The target was a phage protein from Gammaproteobacteria.

Target sequence: MSTAINDVIAERQRQHSVKGYSTQHDDTYVGNELAAAAISYIEPMEAENYWPADWHDGCFKPKDYRRNLVKAAALLLAEIERLDRAQGGDDA

Starting minibinder: QLSPREQRHAYRAVFVLRRMVRAARRGTPPPAPPAAAPDDDDEPPPSSLAGLLALLYRVPLSYYSERTRRALREAERLNRRQQRQQQ

This is the structural model for those sequences.
Amino acid sequence: MSTAINDVIAERQRQHSVKGYSTQHDDTYVGNELAAAAISYIEPMEAENYWPADWHDGCFKPKDYRRNLVKAAALLLAEIERLDRAQGGDDA
Amino acid sequence: QLSPREQRHAYRAVFVLRRMVRAARRGTPPPAPPAAAPDDDDEPPPSSLAGLLALLYRVPLSYYSERTRRALREAERLNRRQQRQQQ
Repeated sequence: MSTAINDVIAERQRQHSVKGYSTQHDDTYVGNELAAAAISYIEPMEAENYWPADWHDGCFKPKDYRRNLVKAAALLLAEIERLDRAQGGDDA
Repeated sequence: QLSPREQRHAYRAVFVLRRMVRAARRGTPPPAPPAAAPDDDDEPPPSSLAGLLALLYRVPLSYYSERTRRALREAERLNRRQQRQQQ
């Protein structure tokens, strides 16, 4: 398992320990906010165009580019997990 | 090509600058800067237009998008206006 995968896992766990990043809270992001935040870290020079309007601007904390990509990957994982829960909830 | 240190400083400074220009264009006050988080190991960017401009002009303008270069020009106009009003 690569150090990149381990870094993304650690970042995803860090996001869970910060207030507002629970699975219940993530389920409120039906407007693709997690993906928009990920885009903000992928293109940090253009982040102002993508950072979700309802999110506090101070929560955008870019670092060097590699670290930003780790943050973006963890946010994309959170969005995929949200979609999987929503699809699973429709299977009755 | 930006060094890792330049990347960290420029990314945050561009975000804050474009926020400030957007707020000024709309006539709203910018959001208050957040308190430093316990796990934040970087120095926060300058909170003034003059400080942000000085930081961002350390990097050649060719590294910035046209949207950011427009924001830099508007920030310069706002900064000059603020300096005149403080005299």

All structures and binding outcomes described here were predicted by computer, and none was measured.

We began with Q7M/F15L/R22N, all in the binder's first helix. Q7 had hydrogen-bonded to the backbone of target Y65, F15 had nestled against target A47, E48, W51, D57 and F60, and R22 had formed a salt bridge with E48. The calculation strongly disfavored this mutant and could not place it reliably. Losing the broad aromatic contact may have mattered, though any of the changes could have contributed.

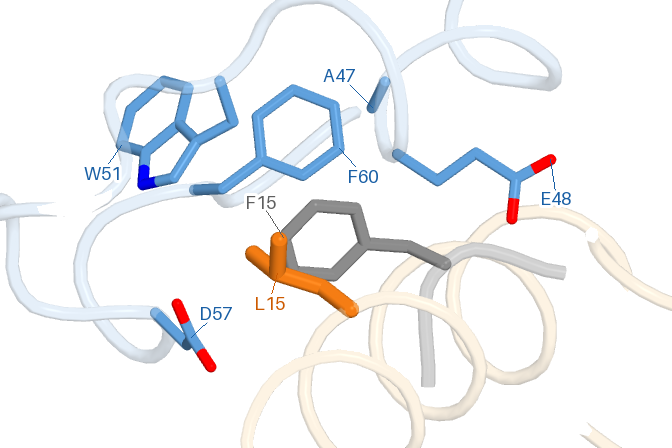
F15L beside target A47, E48, W51, D57 and F60, with the old side chain gray, the new one orange and target residues blue. Throughout, dashed lines are the polar contacts of just the one model drawn; the discussion ignores those that don't recur across predictions.

The mutant L2D/R12Y/Y64H also came from the starting design. Loop residue L2 had no lasting partner, R12 in the first helix had touched target P62, and loop residue Y64 had touched target M45. By the model, it was less likely to bind. No dependable structure emerged to explain why.

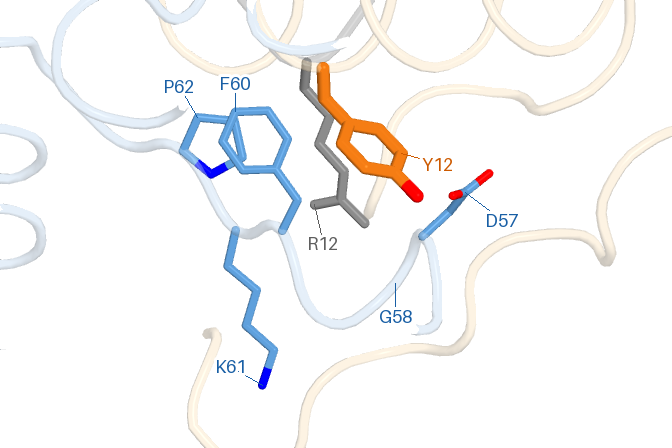
R12Y near target F60, K61 and P62.

F15Y/R18Q altered the ring beside target W51 and D57, along with a first-helix arginine that had paired with target E46 and E48 and hydrogen-bonded to N49 and the M45 backbone. This mutant was predicted to stabilize the complex and became the best design so far. Y15 kept the ring's contacts and added a hydrogen bond to target D57, Q18 simply rested on target E48, and binder R22 gained a hydrogen bond to target N49. The new hydroxyl plausibly helped, but neither change was tested alone.

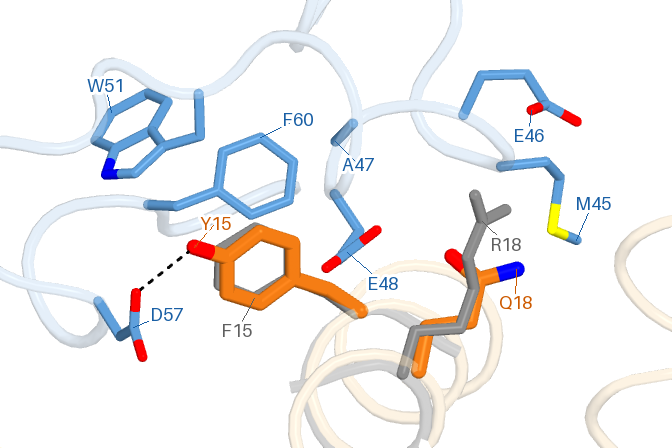
F15Y/R18Q among target M45, E46, E48, W51, D57 and F60.

In the third helix came R67N/T68A. R67 had formed salt bridges with target E46 and E48 and a hydrogen bond with N49, while T68 had grazed target M45. The pair was predicted to be harmless but offered no gain, and was set aside. N67 lay against target E46 and hydrogen-bonded to the M45 backbone, and A68 settled onto M45. The closer fit may have offset the lost salt bridges, including one between binder D42 and target K63.

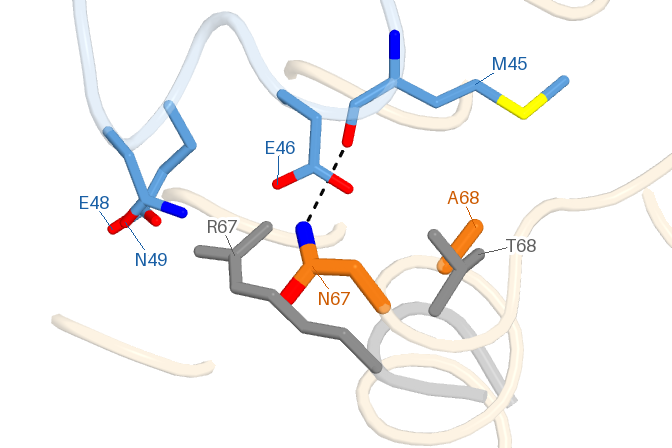
R67N/T68A beside target M45, E46, E48 and N49.

R8A/R67N/T68A repeated those changes and also shortened R8, which had leaned on target K63 from the first helix. The calculation favored this mutant, and all three changes were carried forward. A8 still touched target K63, N67 hydrogen-bonded to target E46, and A68 met target M45. In a binder loop, A37 and D39 reached target K61 and R14, respectively. Only R8A distinguished this mutant from the previous one, so it earned the credit here, probably by removing a positive charge beside a lysine.

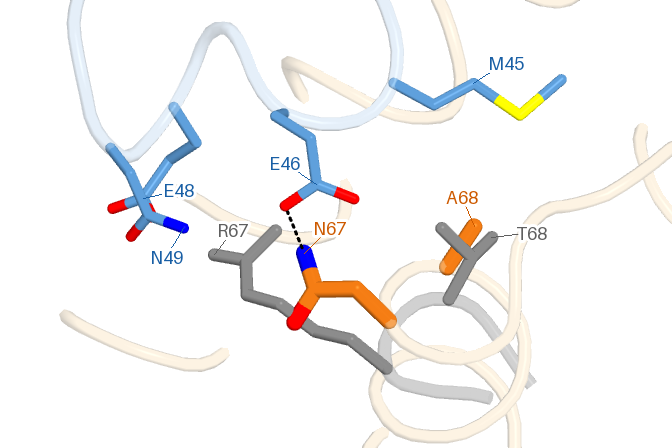
R67N/T68A from R8A/R67N/T68A, with target M45, E46, E48 and N49.

Q7S/Y11F/R12Y returned to the first helix. Q7 had contacted target D64 and the Y65 backbone, Y11 had covered target P44, M45 and P62, and R12 had also touched P62. The changes were predicted to be very harmful. Both new rings kept the old contacts, but S7 only brushed target K63 and D64, and binder D40 lost its salt bridge to K63. Serine was probably too short for the backbone hydrogen bond, though Y12 may have shared the blame.

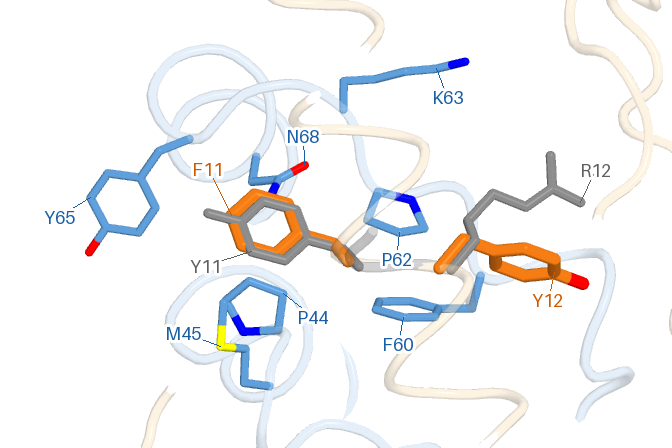
Y11F/R12Y near target P44, M45, F60 and P62.

Y11F appeared again in Y11F/P34L/Y63K, alongside two loop positions where P34 had touched target G58 and Y63 had touched target M45. This mutant was about as likely to bind, by the model, and was not kept. F11 covered the same nonpolar patch, L34 met target D57, and K63 of the binder hardly reached target M45. The ring at position 11 therefore seemed more important than its hydroxyl.

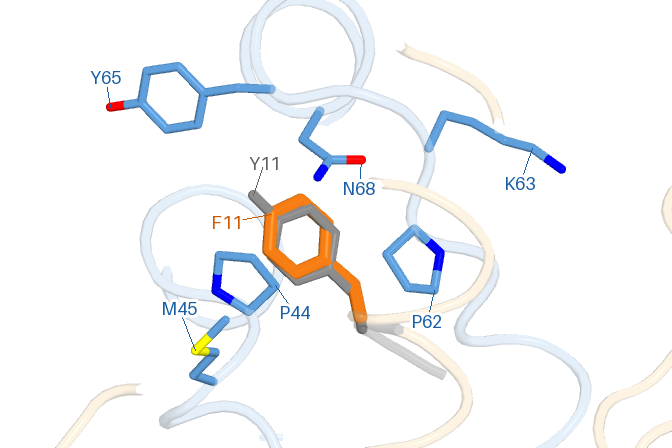
Y11F beside target P44, M45 and P62.

In A8R/V14L/N67R, the outgoing A8 had touched target K63, first-helix V14 had touched target M45, and N67 had hydrogen-bonded to target E46. The mutant was predicted to destabilize the complex. R67 made a salt bridge with E46, but R8 put a positive charge close to target K63. L14 still met target M45, while binder S65 lost that contact. Repulsion at position 8 was a likely cause, consistent with the earlier gain from alanine.

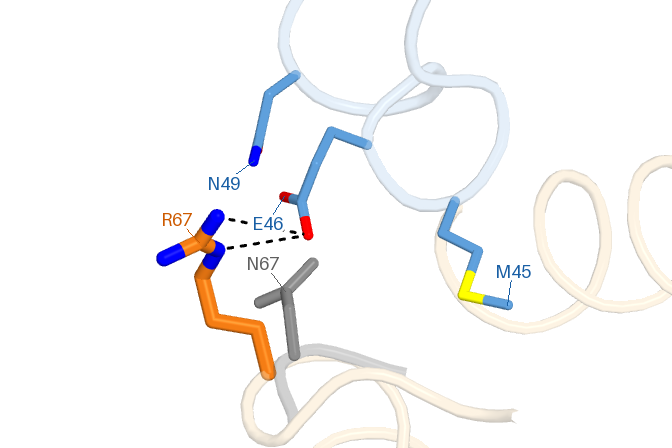
N67R near target M45, E46 and N49.

R22A/A68Q replaced an arginine that had engaged target E48 and N49 and an alanine that had sat against target M45. By the model, binding became far less likely, and no trustworthy arrangement was found. The loss of a salt bridge, crowding of the methionine by glutamine, or both could have been responsible.

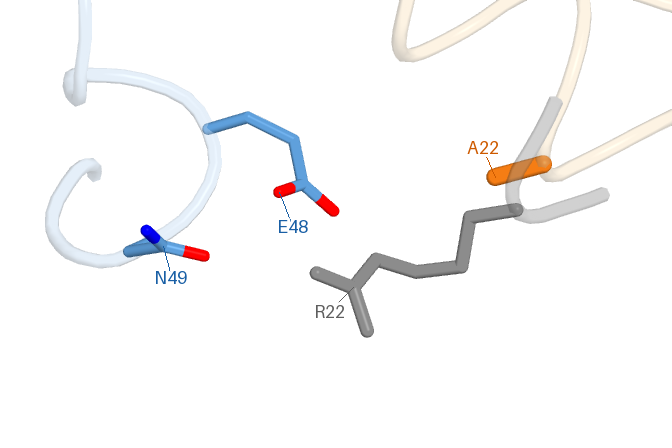
R22A beside target E48 and N49.

Next came Q7E/V14T/Y64F. Q7 had rested on target D64 and bonded to the Y65 backbone, while V14 and Y64 had both touched target M45. The changes were predicted to be helpful, giving a new best design so far. Each new side chain kept its predecessor's contacts, and binder S65 shifted its packing from target M45 to E46. The contacts did not explain the gain, especially as E7 brought a negative charge near target D64.

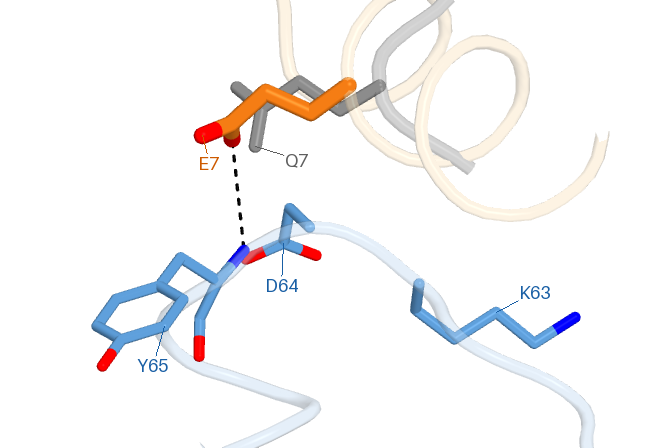
Q7E beside target K63, D64 and Y65.

In R12E/V21L/Y57F, only R12 had a steady partner, target P62. V21 and Y57, in the first and second helices, had none. This mutant was favored by the calculation and carried forward. E12 still touched target P62, L21 and F57 stayed off the interface, and binder E7 no longer held its charge close to target D64. Glutamate may have suited the flanking target lysines K61 and K63, although it formed no salt bridge, and the other changes may have acted through the binder's fold.

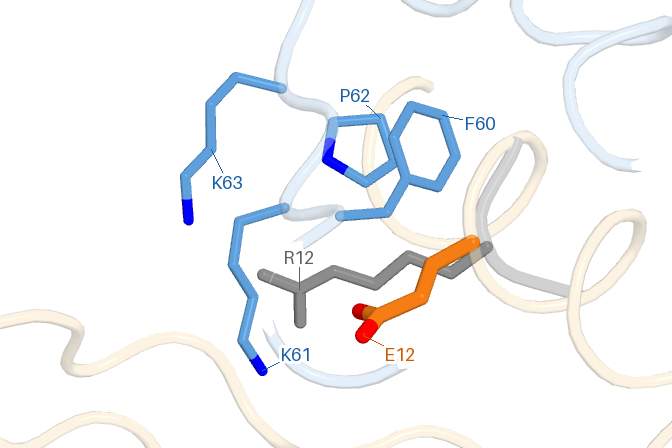
R12E near target F60, K61, P62 and K63.

E12D/D42N/Y63H shortened that glutamate on target P62, neutralized loop residue D42, which had paired with target K63, and replaced Y63, by then only skimming target M45. It was predicted to destabilize the complex severely. Without a reliable structure, weaker attraction to the target's lysines remained only a possible explanation.

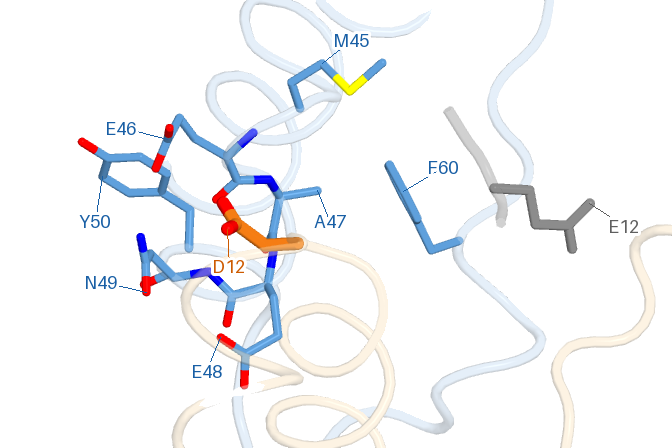
E12D laid onto the earlier design's pose, with target M45 through Y50 and F60.

E7Q/A8R/N67R restored three starting residues. E7 had contacted target D64 and Y65, A8 had met target K63, and N67 had bonded to target E46. The calculation heavily disfavored the mutant. Q7 kept its contacts and R67 bridged to target E46 and E48, but R8 again sat near target K63, which lost its salt bridge with binder D42. The added charge pairs apparently could not make up for the disturbance around that lysine.

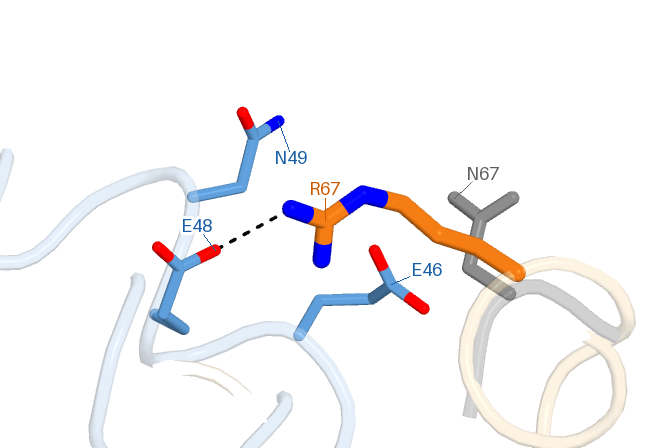
N67R beside target E46, E48 and N49.

E12D/Y15L/Y63L changed the glutamate on target P62, the ring bonded to target D57, and the tyrosine at the edge of target M45. This mutant was much less likely to bind, by the model, and had no well-defined placement. Both mutants with leucine at position 15 had now fared badly, suggesting a need for an aromatic ring, although neither isolated that change.

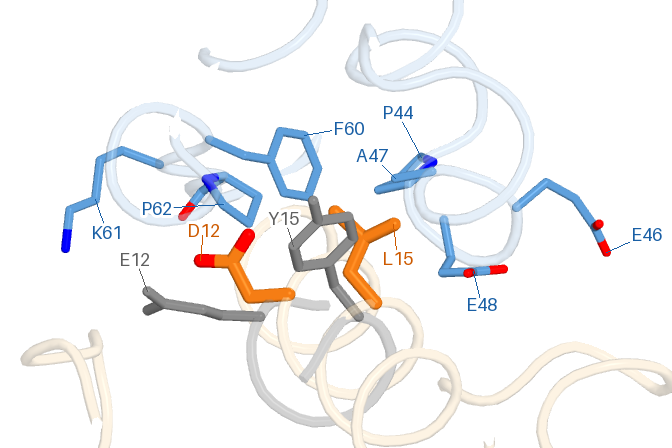
Y15L/E12D laid onto the earlier design's pose, with target A47, E48, F60 and P62.

In Q18S/R22G/F64Y, the outgoing Q18 and R22 had both engaged target E48, and F64 had lain against target M45. The set was predicted to be highly harmful, and the model settled on no credible complex. The shorter residues probably could not reach E48, and glycine may also have loosened the first helix.

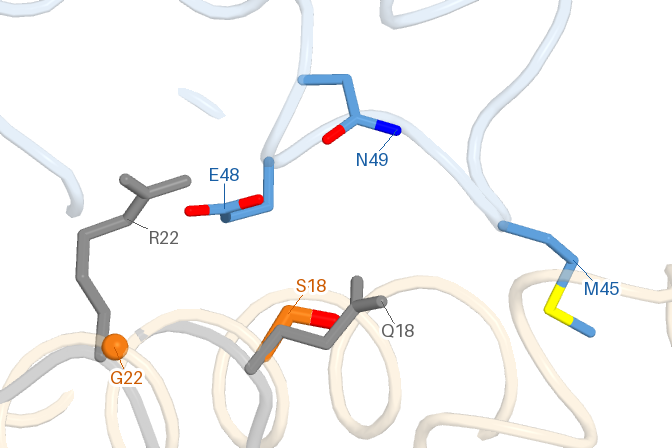
Q18S/R22G near target M45, E48 and N49.

P4D/F64M/N67P replaced a first-helix proline on target D64, the ring on target M45, and the asparagine bonded to target E46. It was disfavored by the calculation. All three positions kept their partners, but D4 set one negative charge beside another, and P67 gave up the hydrogen bond. Either could have accounted for the decline, as could losing the ring.

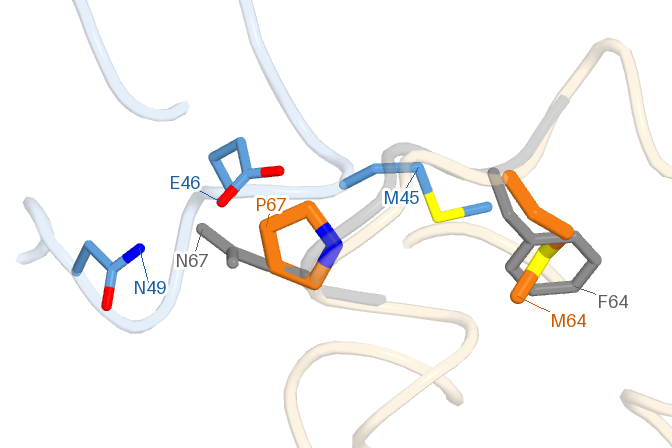
N67P/F64M beside target M45, E46 and N49.

The overall best was thus the design reached with R12E/V21L/Y57F. It carried Q7E/R8A/R12E/V14T/F15Y/R18Q/V21L/Y57F/Y64F/R67N/T68A, had a confidently modelled interface, and was predicted to be far more likely to bind than the start.

Final sequence: QLSPREEAHAYEATYVLQRMLRAARRGTPPPAPPAAAPDDDDEPPPSSLAGLLALLFRVPLSYFSENARRALREAERLNRRQQRQQQ

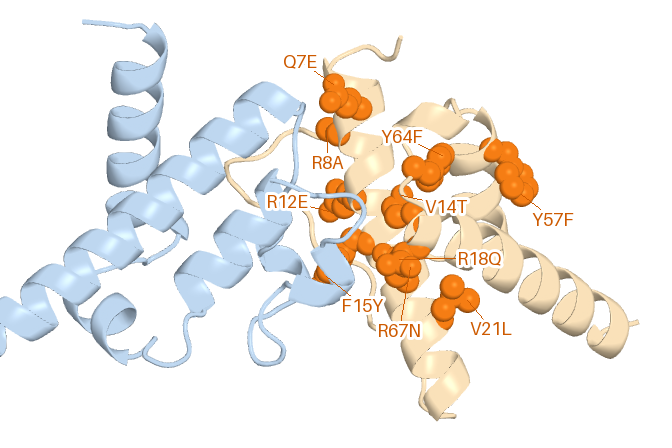
The final complex, with the target pale blue, the binder pale orange and side chains that differ from the start as orange spheres.

So what did this target want? The predictions favored a first helix with two aromatic anchors: tyrosine or phenylalanine at 11 over target P44, M45 and P62, and tyrosine at 15 against target W51 and F60, bonded to D57. They favored alanine at 8, and the best design combined it with glutamate at 12 and a side chain at 7 long enough to reach the target Y65 backbone. Binder R19 and R22 met the target's acidic E48, with R19 also reaching D57, while binder D40 and D42 paired with target K63. Binder T14, F64 and A68 surrounded target M45, and binder S65 and N67 hydrogen-bonded to target E46.

The clearest thing to avoid, by the model, was arginine at 8 beside target K63. Mutants that removed R22, put leucine at 15, or put tyrosine or aspartate at 12 were also consistently disfavored, though those changes always came with others.